User: The target is a thioredoxin family protein from Eubacteriales: MGKTCVKIFKLTYCGYCRRALQYVDELRAENPEFDALNIELVDEREQAEEARKHDYYYVPTFYVDDKKIHEGAVTREQVEEILRRACEKGNKKA

The starting antibody Fv is: VH: EVKLLESGPGLVQPSQTLSLTCTVSGFSLTDFHVSWVRQPPGKGLEWIAAILRNGKKKYNSALKSRLSINRDTSKSQVFLKMNSLQTEDTAIYFCTREEDYEGFDYWGPGTMVTVSS VL: DIQMTQSPPSLSASLGDKVTITCQASQDIKSYFAWYQQKPGKAPRQLIRYASTLALGTPSRFSGSGSGRDFSFSISNVASEDIASYYCLQYRGDRTFGAGTKLEIK

The two are predicted to dock like this:
């Protein structure tokens, strides 16, 4: 307990989602503190009931501890900022 | 071929409930969002409600208390109900489709709804 | 809610003119923004999506630009078939249209 949960809403065949997840993978490989984050992927079609509980239009969408941080296509820089915010929240809780 | 077609009562009285149906073909309701947009005579376009591909429902905040959107994916139909009709609800009601990042790409021809005593 | 301020409310142009319509968003909408043409008695038709991408079938004399909060739409070489109302749409949040611009040919 105490780890910040990053939740990413996605669709398997969405190009923007694949790019975003690639950035996540790269950043976690480069940064041990990002690698320690609890990151949950929610497929909007396969997990539609969970997806409908959240207020968004587009995938990918990033939540940190149930707060929407970013909605829509992302750059690598934007993903890095999201992960840093998640680490900062987790550090304050720990 | 993508098509959307609205159907409704035409003439309704104040205080009654409006029921509209959008019948779609050429795409699955589980792959695209569908919205309702209305236009009073001589006036601009107003988005009123959407049902997203995942089933999430969205409403124009000014109208939310009077609106209900639903769908039957097996019949390719989207339904809109609006309670407590007033004369200012007189408008052409359009249904329209949206894919992520594209805006409203296909529209039905619209159905006129007149609210009058 | 995100408000869209569209200007001007009406335009009168001569054939062959270039006309420009603008929309300003009350907050950053990135490029989740489109332009629509509506002729009398018809449903709106998408001309431009994602701020600057021409929709299928849109003549190249139409163009869109902008991102963030400020967006512009232009028609080069205005033709008689361009008589219509034009609406902007933001679709980053709950959808809102601009108030519209009526284009007439004098």
């Amino acid at each position: 307990m105490g780890k910040t949960c990053v939740k990413i809403f996605k669709l398997t065949y969405c190009g923007y989602c694949r790019r975003a997840l690639q950035y996540v993978d790269e950043l976690r490989a480069e940064n041990p503190e990002f690698d320690a984050l609890n990151i949950e992927l929610v497929d909007e079609r396969e997990q539609a009931e969970e997806a409908r509980k959240h207020d968004y239009y587009y995938v990918p969408t990033f939540y940190v501890d149930d707060k929407k941080i970013h909605e829509g296509a992302v750059t690598r820089e934007q993903v890095e900022e999201i992960l840093r915010r998640a680490c900062e929240k987790g550090n304050k809780k720990a | 071929e993508v098509k959307l077609l609205e159907s409704g009562p035409g003439l309704v009285q104040p205080s009654q409930t409006l029921s509209l149906t959008c019948t779609v073909s050429g795409f699955s309701l589980t792959d695209f969002h569908v919205s309702w947009v209305r236009q009073p005579p001589g006036k601009g376009l107003e988005w009123i409600a959407a049902i997203l591909r995942n089933g999430k429902k969205k409403y124009n905040s000014a109208l939310k208390s009077r609106l209900s959107i639903n769908r039957d994916t097996s019949k390719s139909q989207v339904f809109l109900k609006m309670n407590s009709l007033q004369t200012e609800d007189t408008a052409i009601y359009f249904c329209t489709r949206e894919e992520d990042y594209e805006g409203f790409d296909y529209w039905g021809p619209g159905t006129m709804v007149t609210v009058s005593s | 809610d995100i408000q869209m301020t569209q200007s001007p409310p009406s335009l009168s142009a001569s054939l062959g003119d270039k006309v420009t319509i603008t929309c300003q968003a009350s907050q950053d909408i990135k490029s989740y923004f489109a332009w629509y043409q509506q002729k009398p008695g018809k449903a709106p038709r998408q001309l431009i999506r994602y701020a600057s991408t021409l929709a299928l079938g849109t003549p190249s004399r139409f163009s869109g630009s902008g991102s963030g909060r400020d967006f512009s739409f232009s028609i080069s070489n205005v033709a008689s078939e361009d008589i219509a109302s034009y609406y902007c749409l933001q679709y980053r949040g709950d959808r809102t249209f601009g108030a519209g611009t009526k284009l007439e040919i004098k």

Where do they meet?

Reply: All structures and binding effects here are predictions, as none of these antibodies has been made or tested. H: and L: mark the antibody's heavy and light chains, target residues have no prefix, and each chain is numbered sequentially.

The site is mostly loops, centred on Tyr57 and Tyr58. H:Leu52 and L:Arg95 lie against Tyr57, and L:Asp94 hydrogen-bonds to it, while H:Tyr101 fits among Tyr16, Tyr58 and Gly72. Salt bridges join H:Asp31 to Arg45, H:Arg53 to Glu44, and H:Lys58 to Asp55.

User: The first trial combines H:p.His33Leu, H:p.Lys58Asn and L:p.Tyr32His. H:His33 grazes Tyr57, H:Lys58 meets Asp55 and Tyr57, and L:Tyr32 skims Tyr58 and Glu71 through Ala73. Is the target held more firmly?

Reply: No, far less firmly in the prediction. No reliable pose emerges, so the new contacts are unknown. Removing the charge facing Asp55 may contribute.

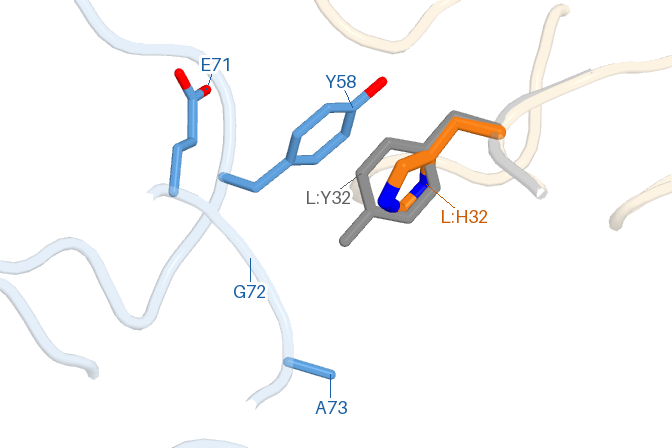
L:p.Tyr32His is overlaid on the earlier pose near Tyr58 and Glu71, with the old side chain gray, the new orange and target residues blue. Here and below, any dashes link polar atoms that lie close in one sampled model; the description keeps to bonds found in a majority of the models.

User: Back at the start, H:His33 grazes Tyr57 and L:Lys30 hydrogen-bonds to His70. Is binding preserved with H:p.His33Phe and L:p.Lys30Arg?

Reply: It is predicted to improve, making this the best design so far. H:Phe33 rests against Tyr57, and L:Arg30 keeps His70 while bonding to the Glu71 and Ala73 backbones, though H:Asp100 eases off Tyr58. Better aromatic packing may help, but neither mutation is isolated.

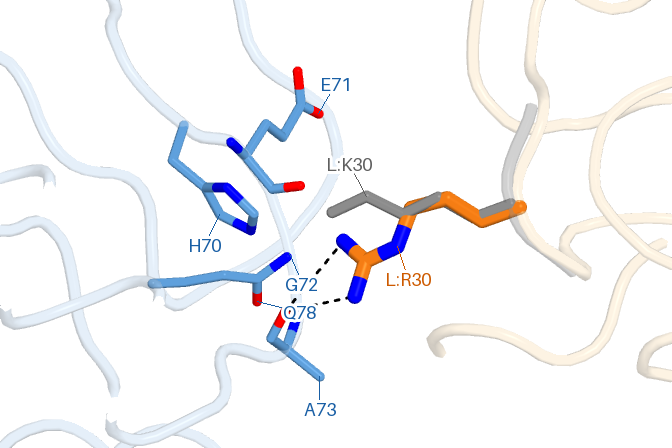
L:p.Lys30Arg is shown with His70, Glu71 and Ala73.

User: On that design, are H:p.Asn54Leu and H:p.Tyr101Gln a gain or a loss? The H:Asn54 backbone bonds to Arg52, and H:Tyr101, besides its packing, bonds to the Val59 and Ala73 backbones.

Reply: Seemingly a loss, as modelled. H:Leu54 adds contact with Glu44, H:Gln101 keeps the tyrosine's partners, and H:Lys56 switches backbone partners from Arg52 to His54 and Tyr56. These contacts offer no clear explanation.

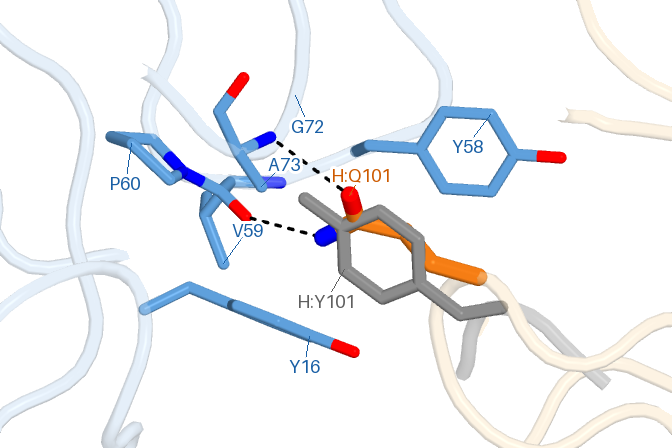
H:p.Tyr101Gln is shown with Tyr16, Tyr58, Val59 and Ala73.

User: H:Asn54 meets Arg52, and H:Lys58 meets Asp55 and Tyr57. Explain whether H:p.Asn54Met with H:p.Lys58Arg gains or loses affinity.

Reply: It loses predicted affinity. H:Met54 reaches Glu44, Arg45 and Ala48, and H:Arg58 retains the salt bridge. H:Lys56 again gives up its bond to Arg52, so a larger hydrophobic neighbour may disturb this loop.

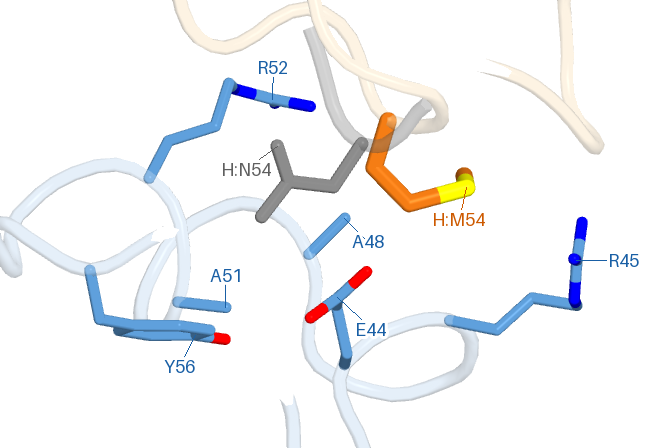
H:p.Asn54Met appears beside Glu44, Arg45, Ala48 and Arg52.

User: H:Phe104 has no stable target contact, while L:Arg30 bonds to His70, Glu71 and Ala73. Are H:p.Phe104Ile and L:p.Arg30Pro deleterious?

Reply: No, the pair is computed to be advantageous and is carried forward. Neither new residue engages the target steadily. L:Arg92 gains a bond to the Glu71 backbone, while H:Glu98 loses one to Tyr58. The benefit may be indirect, perhaps through proline stiffening its loop or isoleucine altering internal packing.

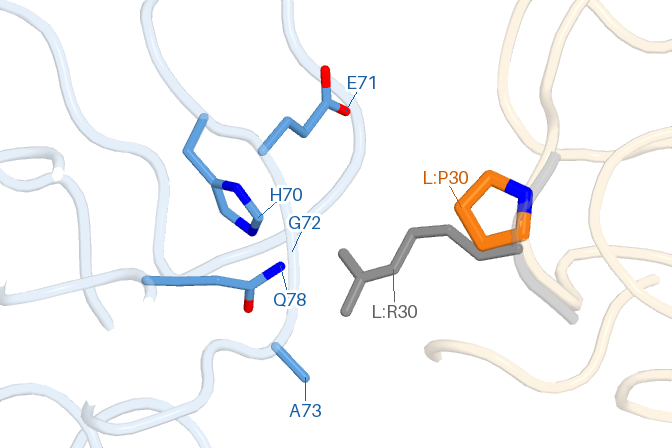
L:p.Arg30Pro appears with His70, Glu71 and Ala73.

User: L:Tyr32 now lies against Tyr58, and the L:Tyr91 backbone bonds to it. Do L:p.Tyr32Arg and L:p.Tyr91Arg hold the target more firmly than the best design so far?

Reply: No, predicted binding is much weaker. Both arginines reach Tyr58, but H:Tyr101 loses its Tyr58 packing and Val59 bond. Two added charges close together may disrupt this aromatic cluster.

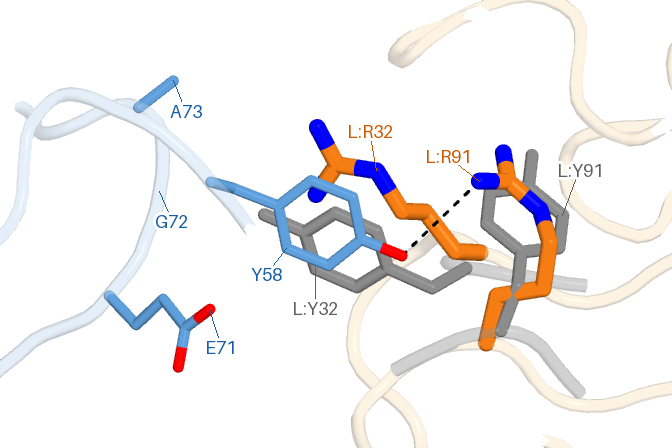
L:p.Tyr32Arg and L:p.Tyr91Arg are drawn with Tyr58 and Glu71.

User: Is binding preserved with H:p.Asn54Thr, H:p.Lys56Arg and L:p.Arg92Phe? Both old heavy-chain residues bond to Arg52, and L:Arg92 bonds to the Glu71 backbone.

Reply: Preserved and improved, by prediction, so this becomes the best design so far. H:Thr54 keeps the backbone bond and nestles against Glu44 and Arg52. H:Arg56 bonds to the Arg52 and His54 backbones and forms a salt bridge with Asp55. L:Phe92 makes only glancing contact, while L:Tyr32 gains a bond to the Ala73 backbone. Arginine's ability to donate several hydrogen bonds plausibly suits this stretch, though the credit cannot be divided.

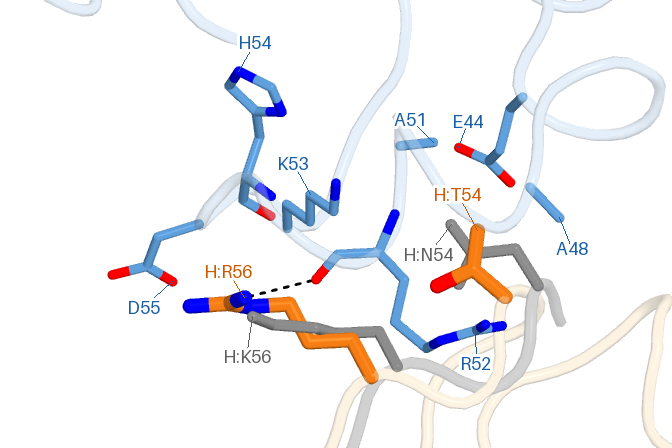
H:p.Lys56Arg and H:p.Asn54Thr are drawn with Glu44, Arg52, His54 and Asp55.

User: L:Tyr32, L:Tyr91 and L:Arg95 all contact Tyr58. Are L:p.Tyr32Val, L:p.Tyr91Lys and L:p.Arg95Phe a gain or a loss?

Reply: A large computed loss, and the pose moves. L:Val32 and L:Lys91 still touch Tyr58, but L:Phe95 cannot hydrogen-bond to it and keeps only Tyr57. The bonds from L:32 to Ala73 and H:Arg56 to Arg52 also go. The original trio probably helps orient the whole antibody.

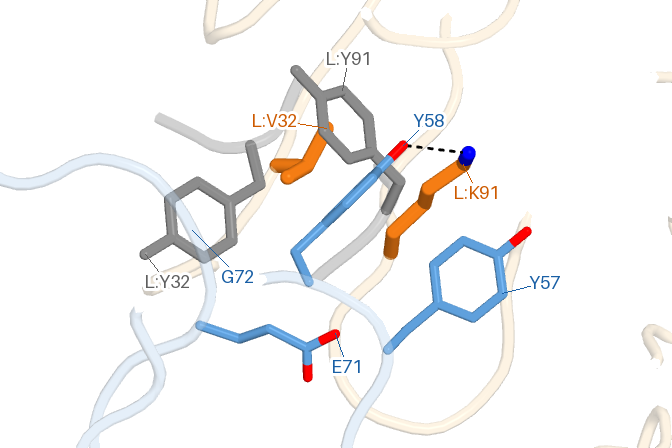
L:p.Tyr32Val and L:p.Tyr91Lys appear near Tyr58 and Glu71, with the old binder overlaid on the new pose.

User: H:Arg56 and H:Lys58 both pair with Asp55. Does H:p.Arg56Leu with H:p.Lys58Asn gain or lose affinity?

Reply: It loses a great deal of predicted affinity. H:Leu56 touches His54 and Asp55, and H:Asn58 hydrogen-bonds to Asp55 and Tyr57, but both salt bridges and the arginine's backbone bonds vanish. Neutral contacts seem a poor substitute beside this aspartate.

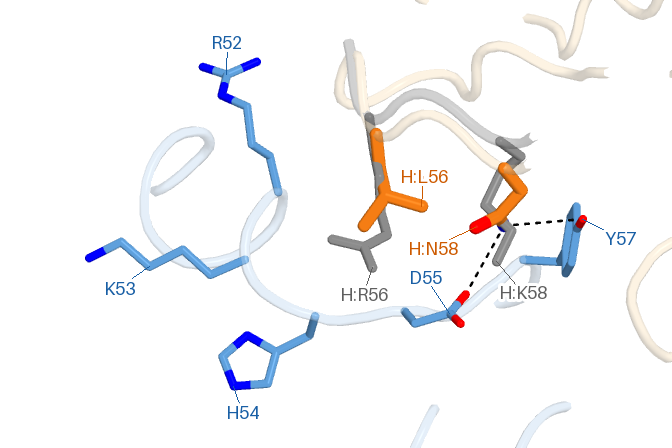
H:p.Arg56Leu and H:p.Lys58Asn are shown with His54, Asp55 and Tyr57.

User: H:Tyr101 bonds to Val59 and Ala73, and L:Tyr91 to Tyr58. Are H:p.Tyr101Phe and L:p.Tyr91Phe deleterious?

Reply: Yes, deleterious in the model. L:Phe91 keeps its bond, which uses its own backbone. H:Phe101 stays against Tyr16 and Tyr58 but loses Gly72 and both hydrogen bonds, making its missing hydroxyl the likelier cause.

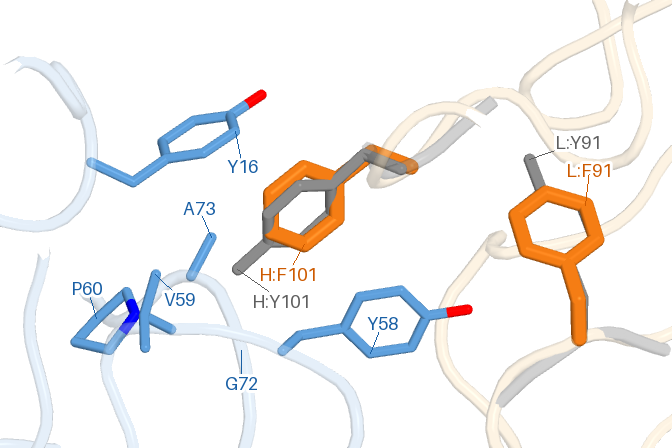
H:p.Tyr101Phe and L:p.Tyr91Phe are shown with Tyr58, Val59 and Ala73.

User: H:Arg53 pairs with Glu44, and H:Thr54 touches Glu44 and Arg52. Do H:p.Arg53Leu and H:p.Thr54Val give a firmer hold?

Reply: No, a looser one is expected. H:Leu53 only brushes Leu11 and Glu44, while H:Val54 sits against Glu44 and Arg45. H:Arg56 picks up Glu44 but drops its Arg52 and His54 bonds, suggesting that it replaces the missing salt bridge at a cost.

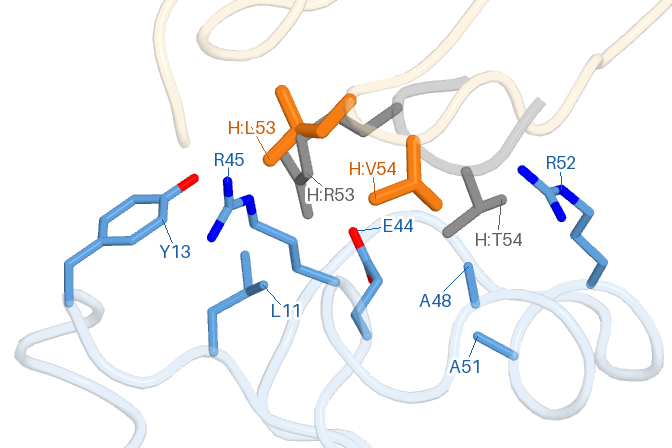
H:p.Thr54Val and H:p.Arg53Leu appear with Leu11, Glu44, Arg45 and Arg52.

User: H:Asp100 scarcely reaches Tyr58, to which L:Tyr91 bonds. Is binding preserved with H:p.Asp100Thr and L:p.Tyr91Phe?

Reply: No, predicted binding is reduced. H:Thr100 settles against Tyr58 and L:Phe91 keeps the backbone bond, so the contacts leave this unexplained.

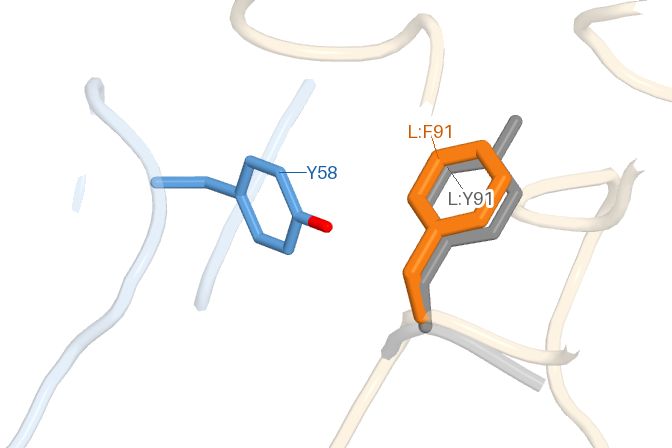
L:p.Tyr91Phe appears beside Tyr58.

User: H:Arg53 pairs with Glu44, and H:Arg56 spans Arg52, His54 and Asp55. Are H:p.Arg53Met and H:p.Arg56Leu a gain or a loss?

Reply: Seemingly a heavy loss, as computed. H:Met53 hardly reaches Glu44, and H:Leu56 merely leans on Arg52. Leaving both acidic residues without their arginines is the likely cost.

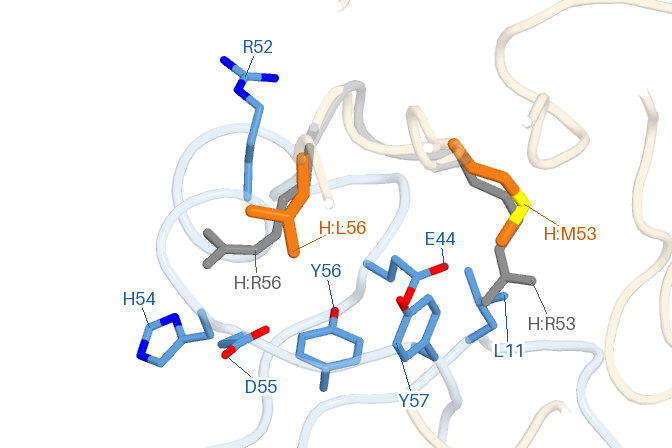
H:p.Arg56Leu and H:p.Arg53Met are drawn with Glu44, Arg52 and Asp55.

User: H:Arg56 holds that same stretch, and L:Tyr32 meets Tyr58 and Ala73. Explain whether H:p.Arg56Trp with L:p.Tyr32Leu gains or loses affinity.

Reply: Modelled affinity falls sharply. H:Trp56 lies across Glu44, Ala51, Arg52 and Tyr56, and L:Leu32 touches Glu71. The antibody repositions, and H:Asp31 and H:Arg53 lose their salt bridges. The bulky ring may crowd that charged edge.

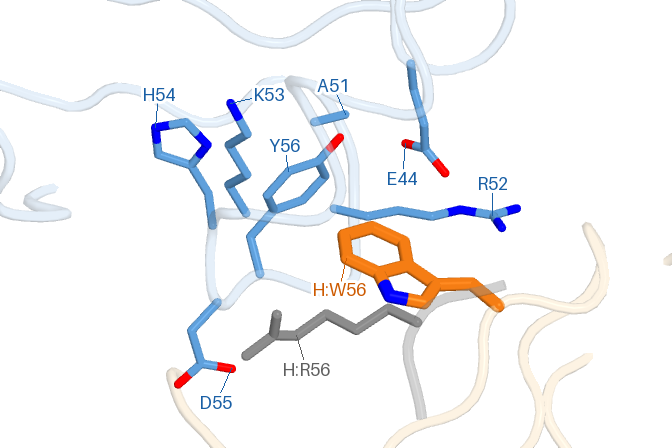
H:p.Arg56Trp is drawn with Glu44, Ala51, Arg52 and Tyr56.

User: Are H:p.Thr54Asn, H:p.Tyr101Phe and L:p.Gly93Thr deleterious? H:Thr54 touches Glu44 and Arg52, H:Tyr101 bonds to Val59 and Ala73, and L:Gly93 skims Tyr57.

Reply: Yes, strongly so in the prediction. H:Asn54 and L:Thr93 keep the same partners, while H:Phe101 again loses both bonds, pointing to the hydroxyl once more.

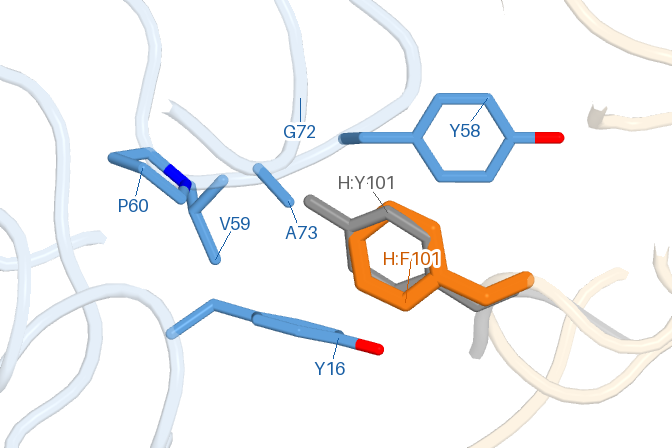
H:p.Tyr101Phe is shown with Tyr16, Val59 and Ala73.

User: H:Phe33 rests on Tyr57, and H:Tyr101 among Tyr16, Tyr58 and Gly72. Do H:p.Phe33Val and H:p.Tyr101Val hold the target more firmly?

Reply: No, far less firmly, as modelled. H:Val33 makes no lasting contact, and H:Val101 retains only Tyr58, although H:Arg53 gains a bond to the Tyr57 backbone. Valine is probably too short to replace these rings.

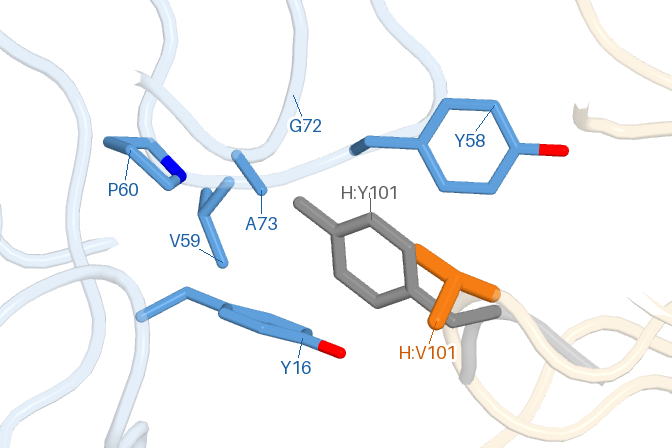
H:p.Tyr101Val is shown with Tyr16, Tyr58 and Gly72.

User: L:Phe92 lightly touches Tyr57, Tyr58 and Glu71, and L:Gly93 skims Tyr57. Is binding preserved with L:p.Phe92Leu and L:p.Gly93Ser?

Reply: No, it is predicted to weaken. Both new residues remain at the margin, so direct contacts explain little. A change in loop shape is possible.

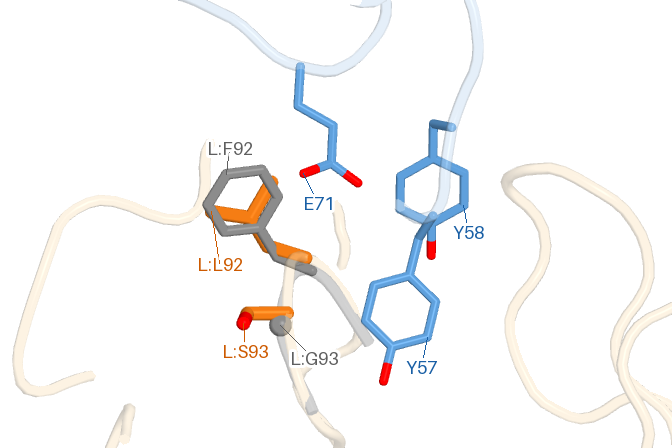
L:p.Phe92Leu and L:p.Gly93Ser appear with Tyr57, Tyr58 and Glu71.

User: With H:Thr54 on Glu44 and Arg52, and H:Tyr101 bonded to Val59 and Ala73, are just H:p.Thr54Asn and H:p.Tyr101Phe a gain or a loss?

Reply: A large predicted loss, even with L:Gly93 intact. H:Asn54 keeps its partners, and H:Phe101 lacks both bonds. The drop is milder when H:Phe101 comes with L:Phe91 instead, hinting that H:Thr54 matters in a way the contacts do not show.

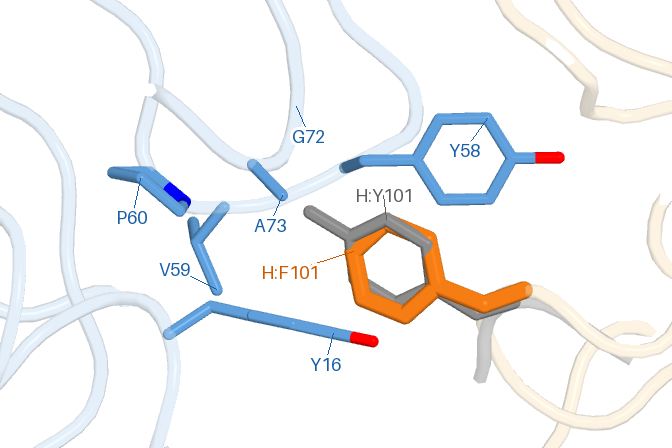
H:p.Tyr101Phe appears with Tyr58, Val59, Gly72 and Ala73.

User: Which design is best overall?

Reply: The one from the seventh trial, predicted to bind far better than the start. It carries H:p.His33Phe, H:p.Asn54Thr, H:p.Lys56Arg, H:p.Phe104Ile, L:p.Lys30Pro and L:p.Arg92Phe, and its interface is modelled with confidence.

Its sequence is: VH: EVKLLESGPGLVQPSQTLSLTCTVSGFSLTDFFVSWVRQPPGKGLEWIAAILRTGRKKYNSALKSRLSINRDTSKSQVFLKMNSLQTEDTAIYFCTREEDYEGIDYWGPGTMVTVSS VL: DIQMTQSPPSLSASLGDKVTITCQASQDIPSYFAWYQQKPGKAPRQLIRYASTLALGTPSRFSGSGSGRDFSFSISNVASEDIASYYCLQYFGDRTFGAGTKLEIK

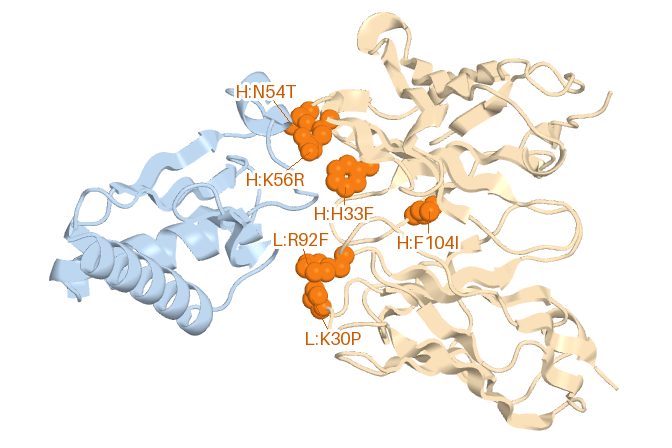
The whole complex shows the target in pale blue and the binder in pale orange, with side chains changed from the start as orange spheres.

User: What does this target want from a binder?

Reply: The predictions favor aromatic rings around Tyr57 and Tyr58: H:Phe33, L:Tyr32, L:Tyr91 and H:Tyr101, which combines ring packing with a hydroxyl for the Val59 and Ala73 backbones. H:Leu52 adds hydrophobic contact, while L:Asp94 and L:Arg95 supply hydrogen bonds.

They also favor complementary charges, with H:Asp31 facing Arg45, H:Arg53 facing Glu44, and H:Arg56 and H:Lys58 facing Asp55, alongside a compact threonine at H:54. Direct contact from L:30 appears dispensable.

Because the mutations come in groups, these individual preferences are inferences. The predictions argue against neutralizing those basic heavy-chain residues, shrinking or charging the rings, removing the H:Tyr101 hydroxyl, or placing large hydrophobic side chains at H:54 or H:56, even when they add contacts.